# Reshaping a nanobody against aminoglycoside adenylyltransferase

The target is aminoglycoside adenylyltransferase from Actinomycetes.

Target sequence: MVGIAGEIGVQIWLRGGWAMDFYLGEITRDHRDVDWFAWAEDVPELAGKLMARGFEPMPGPPPDQQLDFGRGDVELSFALLAKDGDGRVVVGGGPWKGEPWPAGMLDAPPGWLNELQCPIISPAAQIEIKQMMPVWVPGMPRRDKDLEDIARLQAALR

Starting nanobody, numbered sequentially like the target: QVQLVESGGGSVQAGGSLRLSCAASGNTSSIYVMGWFRQAPGKEREGVAALRVSTGKGYYADSVKGRFTVSLDNAKNTVYLQMNSLKPEDTALYYCAALVLLSDDDKRGYSYQVYWGQGTQVTVSA

Modelled complex:
Amino acid sequence: MVGIAGEIGVQIWLRGGWAMDFYLGEITRDHRDVDWFAWAEDVPELAGKLMARGFEPMPGPPPDQQLDFGRGDVELSFALLAKDGDGRVVVGGGPWKGEPWPAGMLDAPPGWLNELQCPIISPAAQIEIKQMMPVWVPGMPRRDKDLEDIARLQAALR
Amino acid sequence: QVQLVESGGGSVQAGGSLRLSCAASGNTSSIYVMGWFRQAPGKEREGVAALRVSTGKGYYADSVKGRFTVSLDNAKNTVYLQMNSLKPEDTALYYCAALVLLSDDDKRGYSYQVYWGQGTQVTVSA
């Protein structure tokens, strides 16, 4: 499922648990969804290509600022990005529109897992997002799996 | 709100042609992408073709490339699927889908909704 990044012809980056596994080079736990970032301006091309490949668009609750697709048991999510007037990578819309993502998030080398190469967000950004999401989004719980992931990423960066 | 109605299905012998229509009504200016899917008995639904509304660019499943063409008539708010050189394996219930952008004031924010038609049957005899 992650191999779609090399075939789709639209720039996307892994985020979440698969991004960590591709950085570490090993499967650390079961991941049910495949989570991505994509540029908001690329959505029409991305959606057209996914639909032709049999991915069905799934409705998300407004004001969610992501695009979801399903095919069989596989779910893909695409959190949408934009650039602000200063060239920073920011949230592409919704109540958090314009809030910057971590610096250098899209500047990392690709990740590798089982001979597959995939664009990923930087390990520093992965850590920052996992640390800060419960702070940025009121009411969001801090999850034990995120604490474990942070520990794995910090150890690998040493 | 967007409502989609498919038409143009029917029976045809292998090698024949059909043209499906998907007429859209409601807030059609917000439609970004229109797609065609199909489901044969006992199989999972699969993608057939999609169209980017703003440019008319079409996208196709490998199994239909060169035989099917998707197009748009803006004046009628209707997307067509021209199906040529039909094969028995094209027999299916064909669905139209629309991906609609819901945003009043946001040049970069997106909230998407999907709408489906009820389907139109295509039967291709050997």

All structures and binding effects here are computed estimates that no experiment has tested.

## CDR1 and the target's helix

The first step is M34→V in the binder's CDR1, and the variant is predicted to perform far better than the starting design. M34 only grazes the target's M51, and valine makes no lasting contact. Elsewhere, the binder's R52 and K57 gain salt bridges to the target's E45 and its Y59 gains a hydrogen bond to the same glutamate, while its Y110 loses a backbone hydrogen bond to the target's Q65. The compact valine may act indirectly, letting CDR2 settle against the helix. This variant becomes the running best.

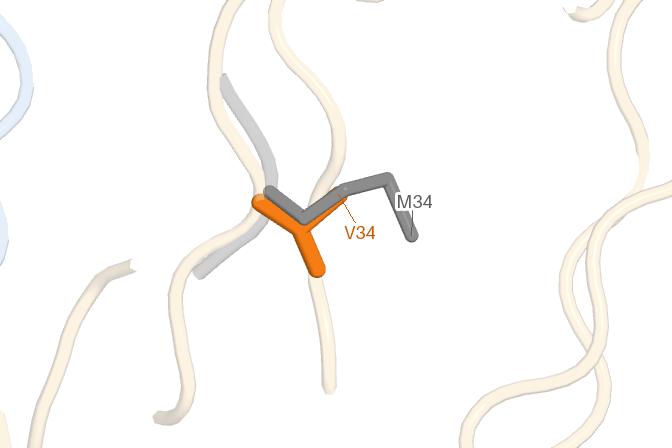
M34→V, with the old side chain gray and the new one orange; target residues, blue in close-ups, are too distant to appear here. Each close-up shows one of several predicted models, with close polar atoms joined by dashes; the description keeps to bonds found in a majority of the models.

## CDR3 across the strands and loops

Under L99→I in CDR3, predicted binding is worse. Leucine rests against the target's strand residue L67, whereas isoleucine meets M51, P57 and F69 instead. Both are hydrophobic, so shape probably matters: branching nearer the backbone may cost the reach to L67. Leucine stays.

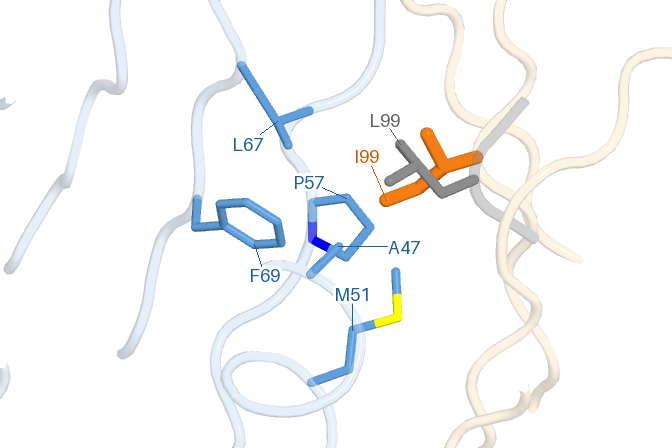
L99→I beside the target's A47, M51, P57, L67 and F69.

If V114→A were made in CDR3, binding would probably be compromised. Valine covers the target's loop residues P57 and M58, while alanine retains only P57. The binder's L99 also picks up P57, apparently without making up for the lost nonpolar surface. The replacement is dropped.

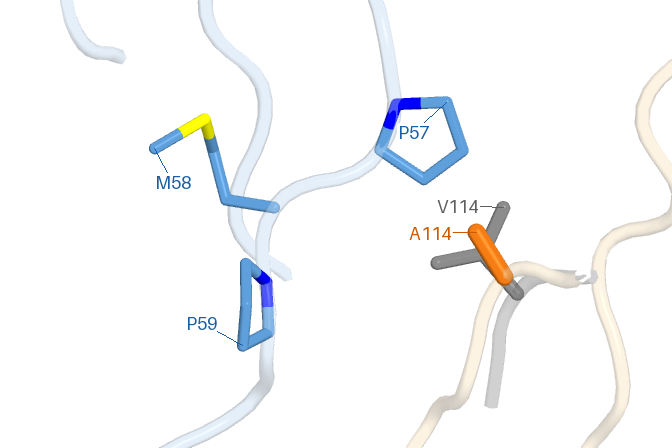
V114→A beside the target's P57, M58 and P59.

If CDR3 takes on S111→P, engagement will likely be severely impaired. Serine skims the target's P62 and D64, while proline leans on L80. Despite that hydrophobic contact, proline restricts the backbone and removes its amide hydrogen, which may distort the loop. Serine stays.

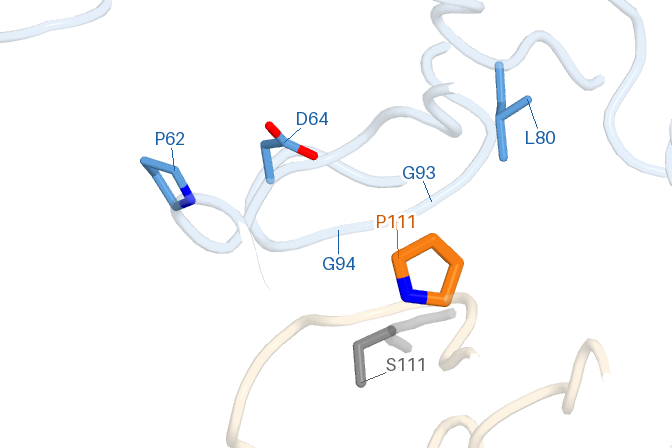
S111→P with the target's P62, D64, L80, G93 and G94.

## The tyrosines and the base of CDR3

The next step pairs Y32→N in CDR1 with Y59→T in CDR2, and the binder is predicted to underperform the running best by a wide margin. Y32 lies against the target's V43 and P44. Y59 stretches along the target's E45, G48 and K49, hydrogen bonding to E45. Both replacements exchange a broad ring for a small polar group, but the variant cannot be placed reliably, and neither can be blamed alone. Neither is kept.

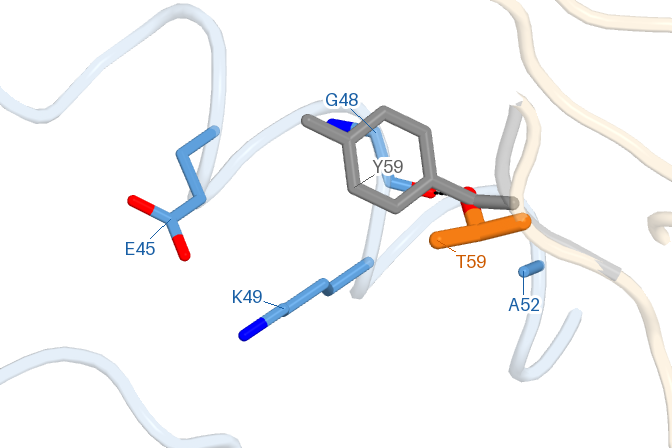
Y59→T beside the target's E45, G48, K49 and A52.

With Y110→H and Y112→L together in CDR3, the variant is expected to perform far worse than the running best. Y110 touches the target's G93, and Y112 sits among its hydrophobic V43, L67 and L80. The new binding position is uncertain, and this step cannot separate the two effects. Both tyrosines stay.

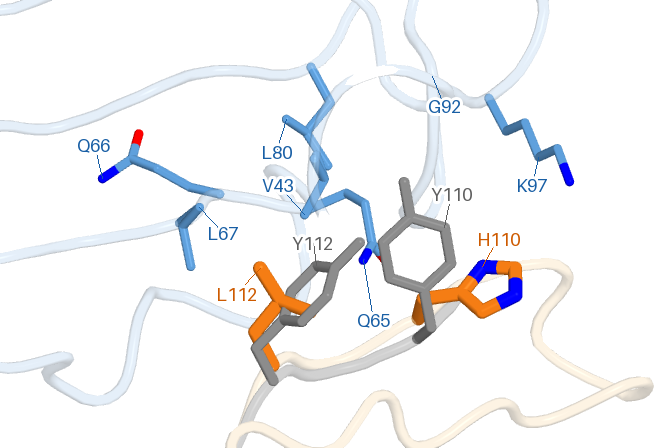
Y110→H and Y112→L near the target's V43, Q65, Q66, L67, L80, G92 and K97.

Under Y59→H alone, predicted binding is much worse, and no dependable arrangement of the complex emerges. Histidine is aromatic and can hydrogen bond, but it may be too short to lie along the helix and still reach the target's E45. It is discarded.

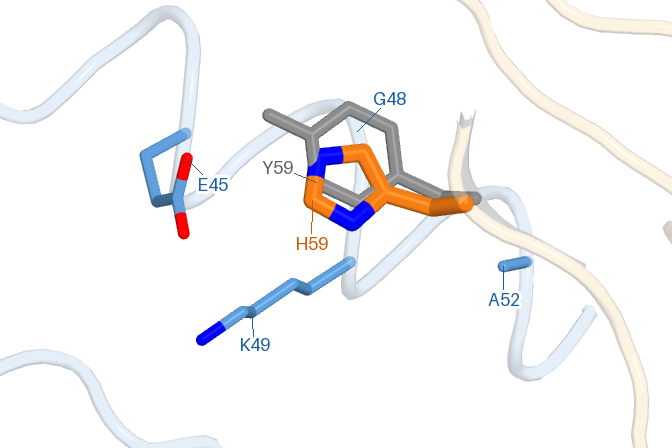
Y59→H beside the target's E45, G48, K49 and A52.

If A97→R and D104→N were both made in CDR3, binding would probably be badly compromised. A97 just brushes the target's M51, and D104 has no persistent target contact. Arginine might crowd the space by M51, or losing the aspartate's charge might unsettle the loop. With no trustworthy model of the complex, the cause stays open, and both replacements are dropped.

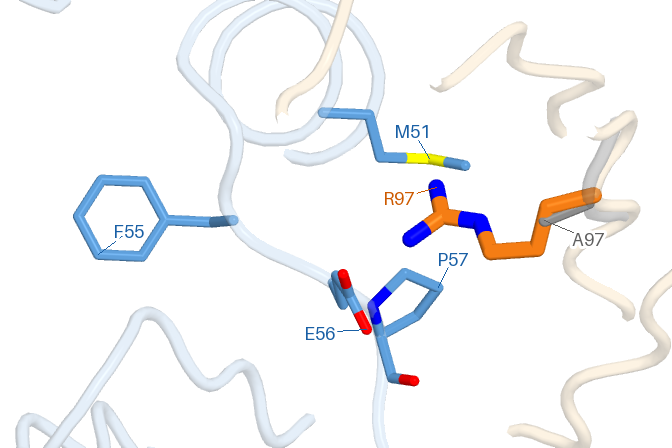
A97→R, overlaid on the earlier design's pose, with the target's M51, F55, E56 and P57.

If the binder takes on Y59→G, engagement will likely be greatly impaired. The variant finds no convincing position on the target. Glycine removes both the ring that covers the helix and the hydroxyl available to the target's E45, and it may loosen the binder's backbone. Tyrosine stays.

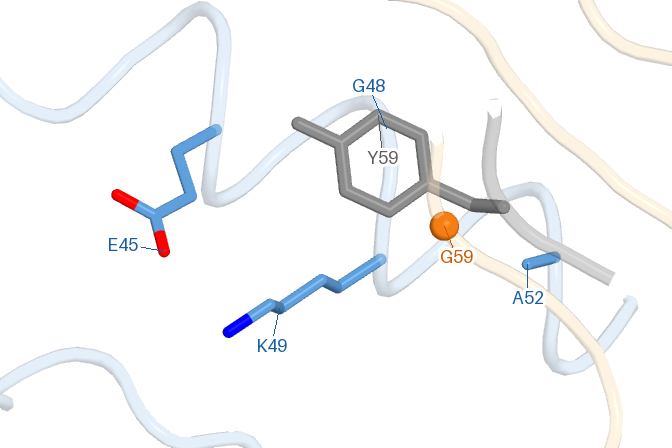
Y59→G beside the target's E45, G48, K49 and A52.

With Y59→W, the binder is predicted to fall far short of the running best, again without a reliable placement. Tryptophan offers ample aromatic surface, but it is bulkier and has no hydroxyl. Taken with histidine and glycine, this suggests that the helix suits tyrosine's particular pairing of a flat ring and a polar tip. Tryptophan is set aside.

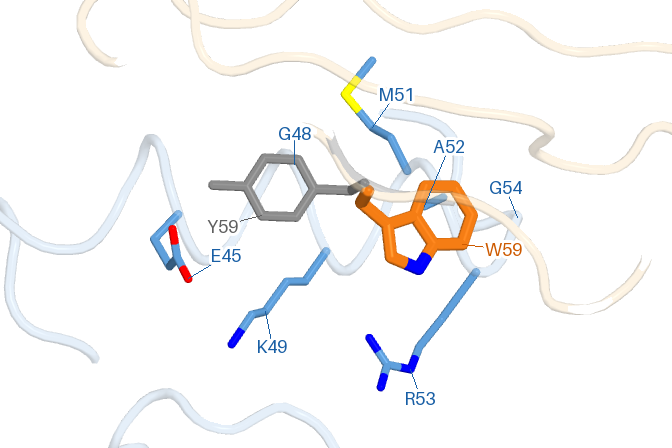
Y59→W, overlaid on the earlier design's pose, with the target's E45, G48, K49, M51, A52, R53 and G54.

## CDR3 contacts and their neighbors

The V114→M variant is expected to perform far worse than the running best. Methionine keeps the target's P57, gives up M58 and extends to M51 and E56. Some contacts form elsewhere, but the binder's F37 loses the target's F55, and the R52 salt bridge and Y59 hydrogen bond to the target's E45 disappear. The longer side chain may shift the whole binder, so it is not kept.

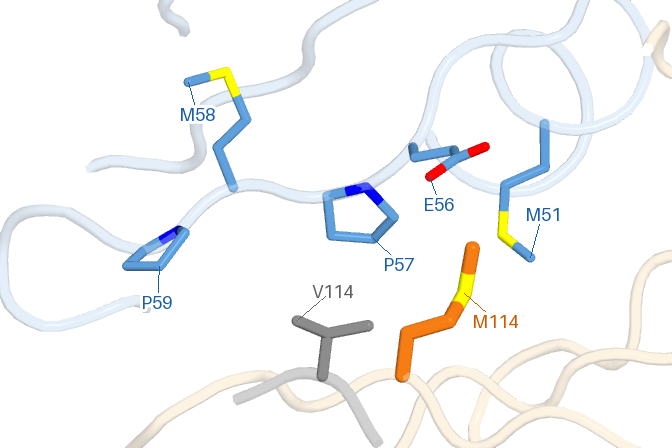
V114→M with the target's M51, E56, P57, M58 and P59.

Under Y112→L alone, predicted binding is much worse, and the binder's placement is uncertain. This replacement is therefore enough for a large loss even with Y110 intact. Leucine is hydrophobic, but it probably cannot span the target's V43, L67 and L80 as the ring does. Tyrosine stays.

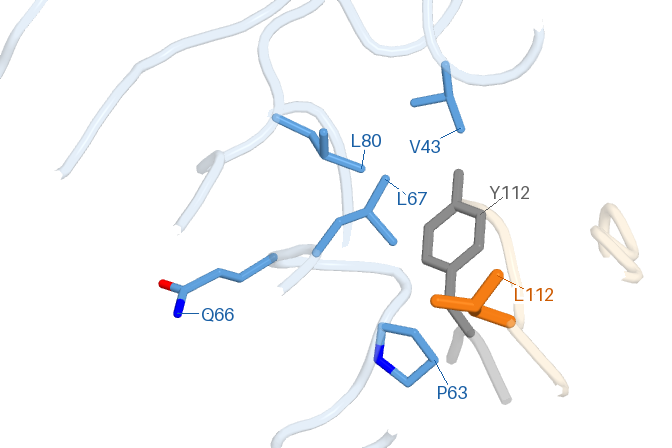
Y112→L with the target's V43, P63, Q66, L67 and L80.

If Y32→K and V114→A were made together, binding would probably be improved. Lysine gives up the tyrosine's contacts with the target's V43 and P44 and forms no stable ones of its own, while alanine keeps P57 and loses M58. Meanwhile, the binder's framework residues F37 and W116 gain the target's P57, and its L99 gains M51.

Since V114→A alone fares worse on the same background, Y32→K appears to make the difference, though it is never tried by itself. Perhaps the pair lets the framework sit closer to the target's loop. Both replacements enter the running best.

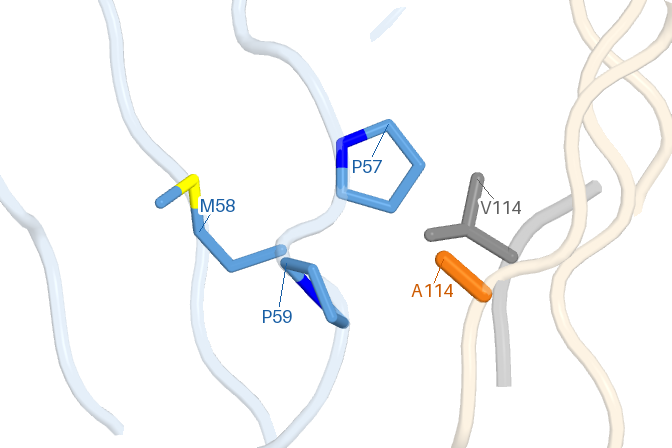
V114→A, from the paired step, beside the target's P57, M58 and P59.

If the binder takes on A50→V in CDR2 and S111→D in CDR3, engagement will likely be severely impaired. A50 fits against the target's G48 and M51, where valine may be too large. S111 lightly touches the target's Q66 and G94, and aspartate would add charge there. The complex cannot be modeled with confidence, so either or both could be responsible. Neither is kept.

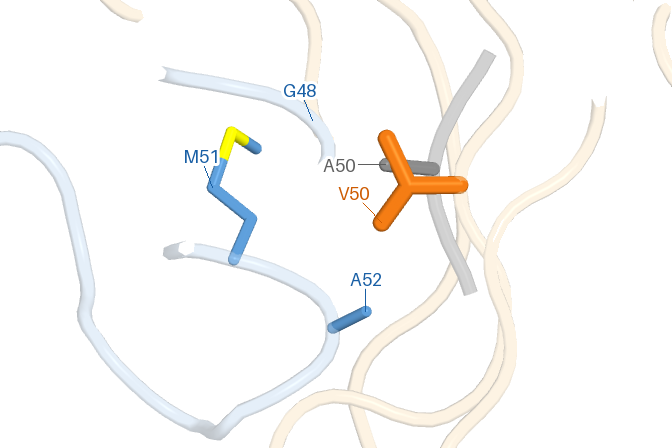
A50→V beside the target's G48, M51 and A52.

With G109→E in CDR3, the binder is predicted to perform like the running best. Glycine grazes the target's G94, and glutamate contacts it more fully but forms no salt bridge. The position seems to have room for a side chain without profiting from this one. Glycine stays.

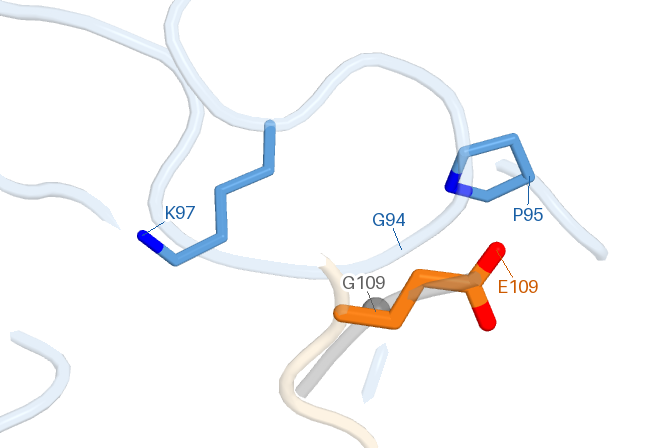
G109→E near the target's G94, P95 and K97.

The Y112→N variant is expected to perform worse than the running best. Tyrosine contacts the target's V43, L67 and L80, and its backbone hydrogen bonds to that of Q66. Asparagine retains only L67 and adds a hydrogen bond to the backbone of the target's D68, while the binder's Y59 loses its hydrogen bond to E45. As with leucine, a smaller side chain seems unable to stand in for the ring, so tyrosine stays.

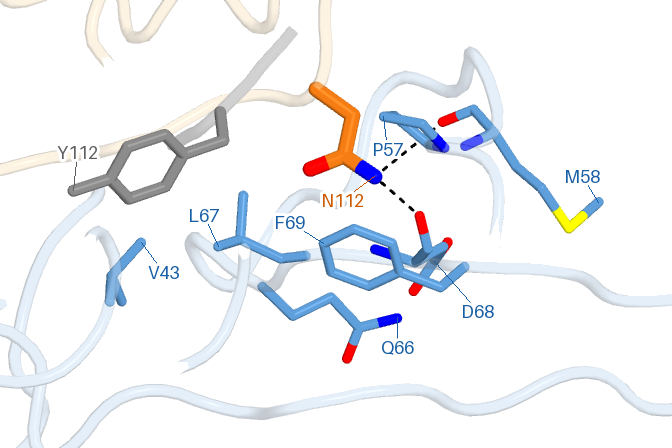
Y112→N with the target's V43, P57, M58, Q66, L67, D68 and F69.

Under Q113→S in CDR3, predicted binding is essentially unaffected. Glutamine lies against the target's P59, whereas serine only skims M58, P59 and G60. The binder's A114 gains M58, which may offset the difference. Glutamine stays.

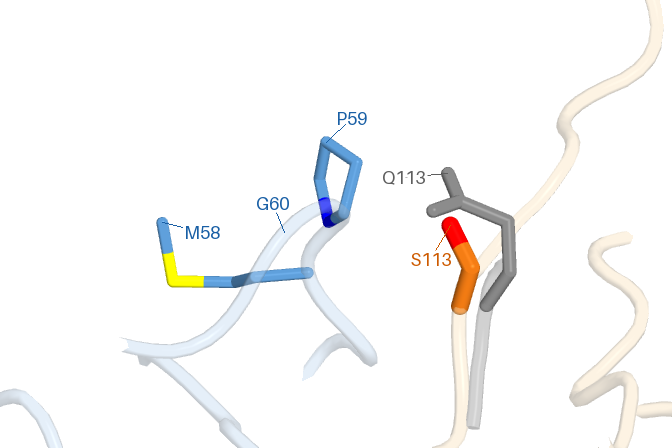
Q113→S beside the target's M58, P59 and G60.

## The whole interface

The best design overall carries Y32→K, M34→V and V114→A. It has a confidently modeled interface and is predicted to bind far better than the starting nanobody.

Final sequence: QVQLVESGGGSVQAGGSLRLSCAASGNTSSIKVVGWFRQAPGKEREGVAALRVSTGKGYYADSVKGRFTVSLDNAKNTVYLQMNSLKPEDTALYYCAALVLLSDDDKRGYSYQAYWGQGTQVTVSA

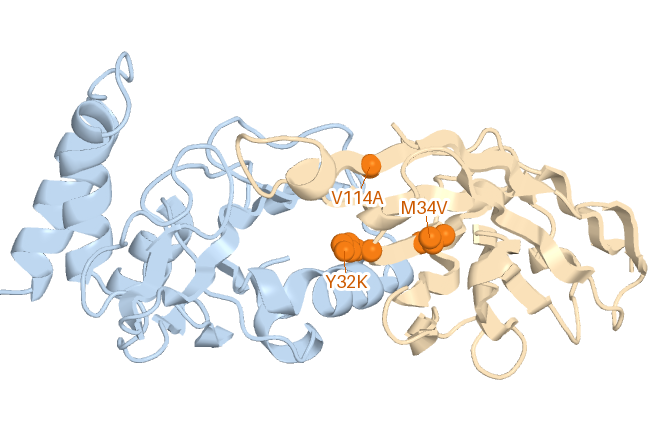
The final complex, with the target pale blue, the binder pale orange and side chains that differ from the start as orange spheres.

Along the target's helix, the predictions favor tyrosine at binder position 59, with positively charged R52 and K57 joining it around the target's E45. At the hydrophobic patch formed by the target's V43, L67 and L80, they favor the broad ring of Y112, with leucine at binder position 99 reaching L67 and M51.

The binder's V33 and A50 supply small nonpolar surfaces against the helix. Its F37 and W116 cover the target's loop around E56 and P57, and its R45 forms a salt bridge with E56. These contacts describe the model, as none is probed by a replacement of its own.

The predictions also favor valine at binder position 34, and alanine at 114 when lysine occupies 32, while 109 and 113 tolerate the replacements tried. They argue against histidine, glycine or tryptophan at 59, isoleucine at 99, proline at 111, leucine or asparagine at 112, and methionine at 114.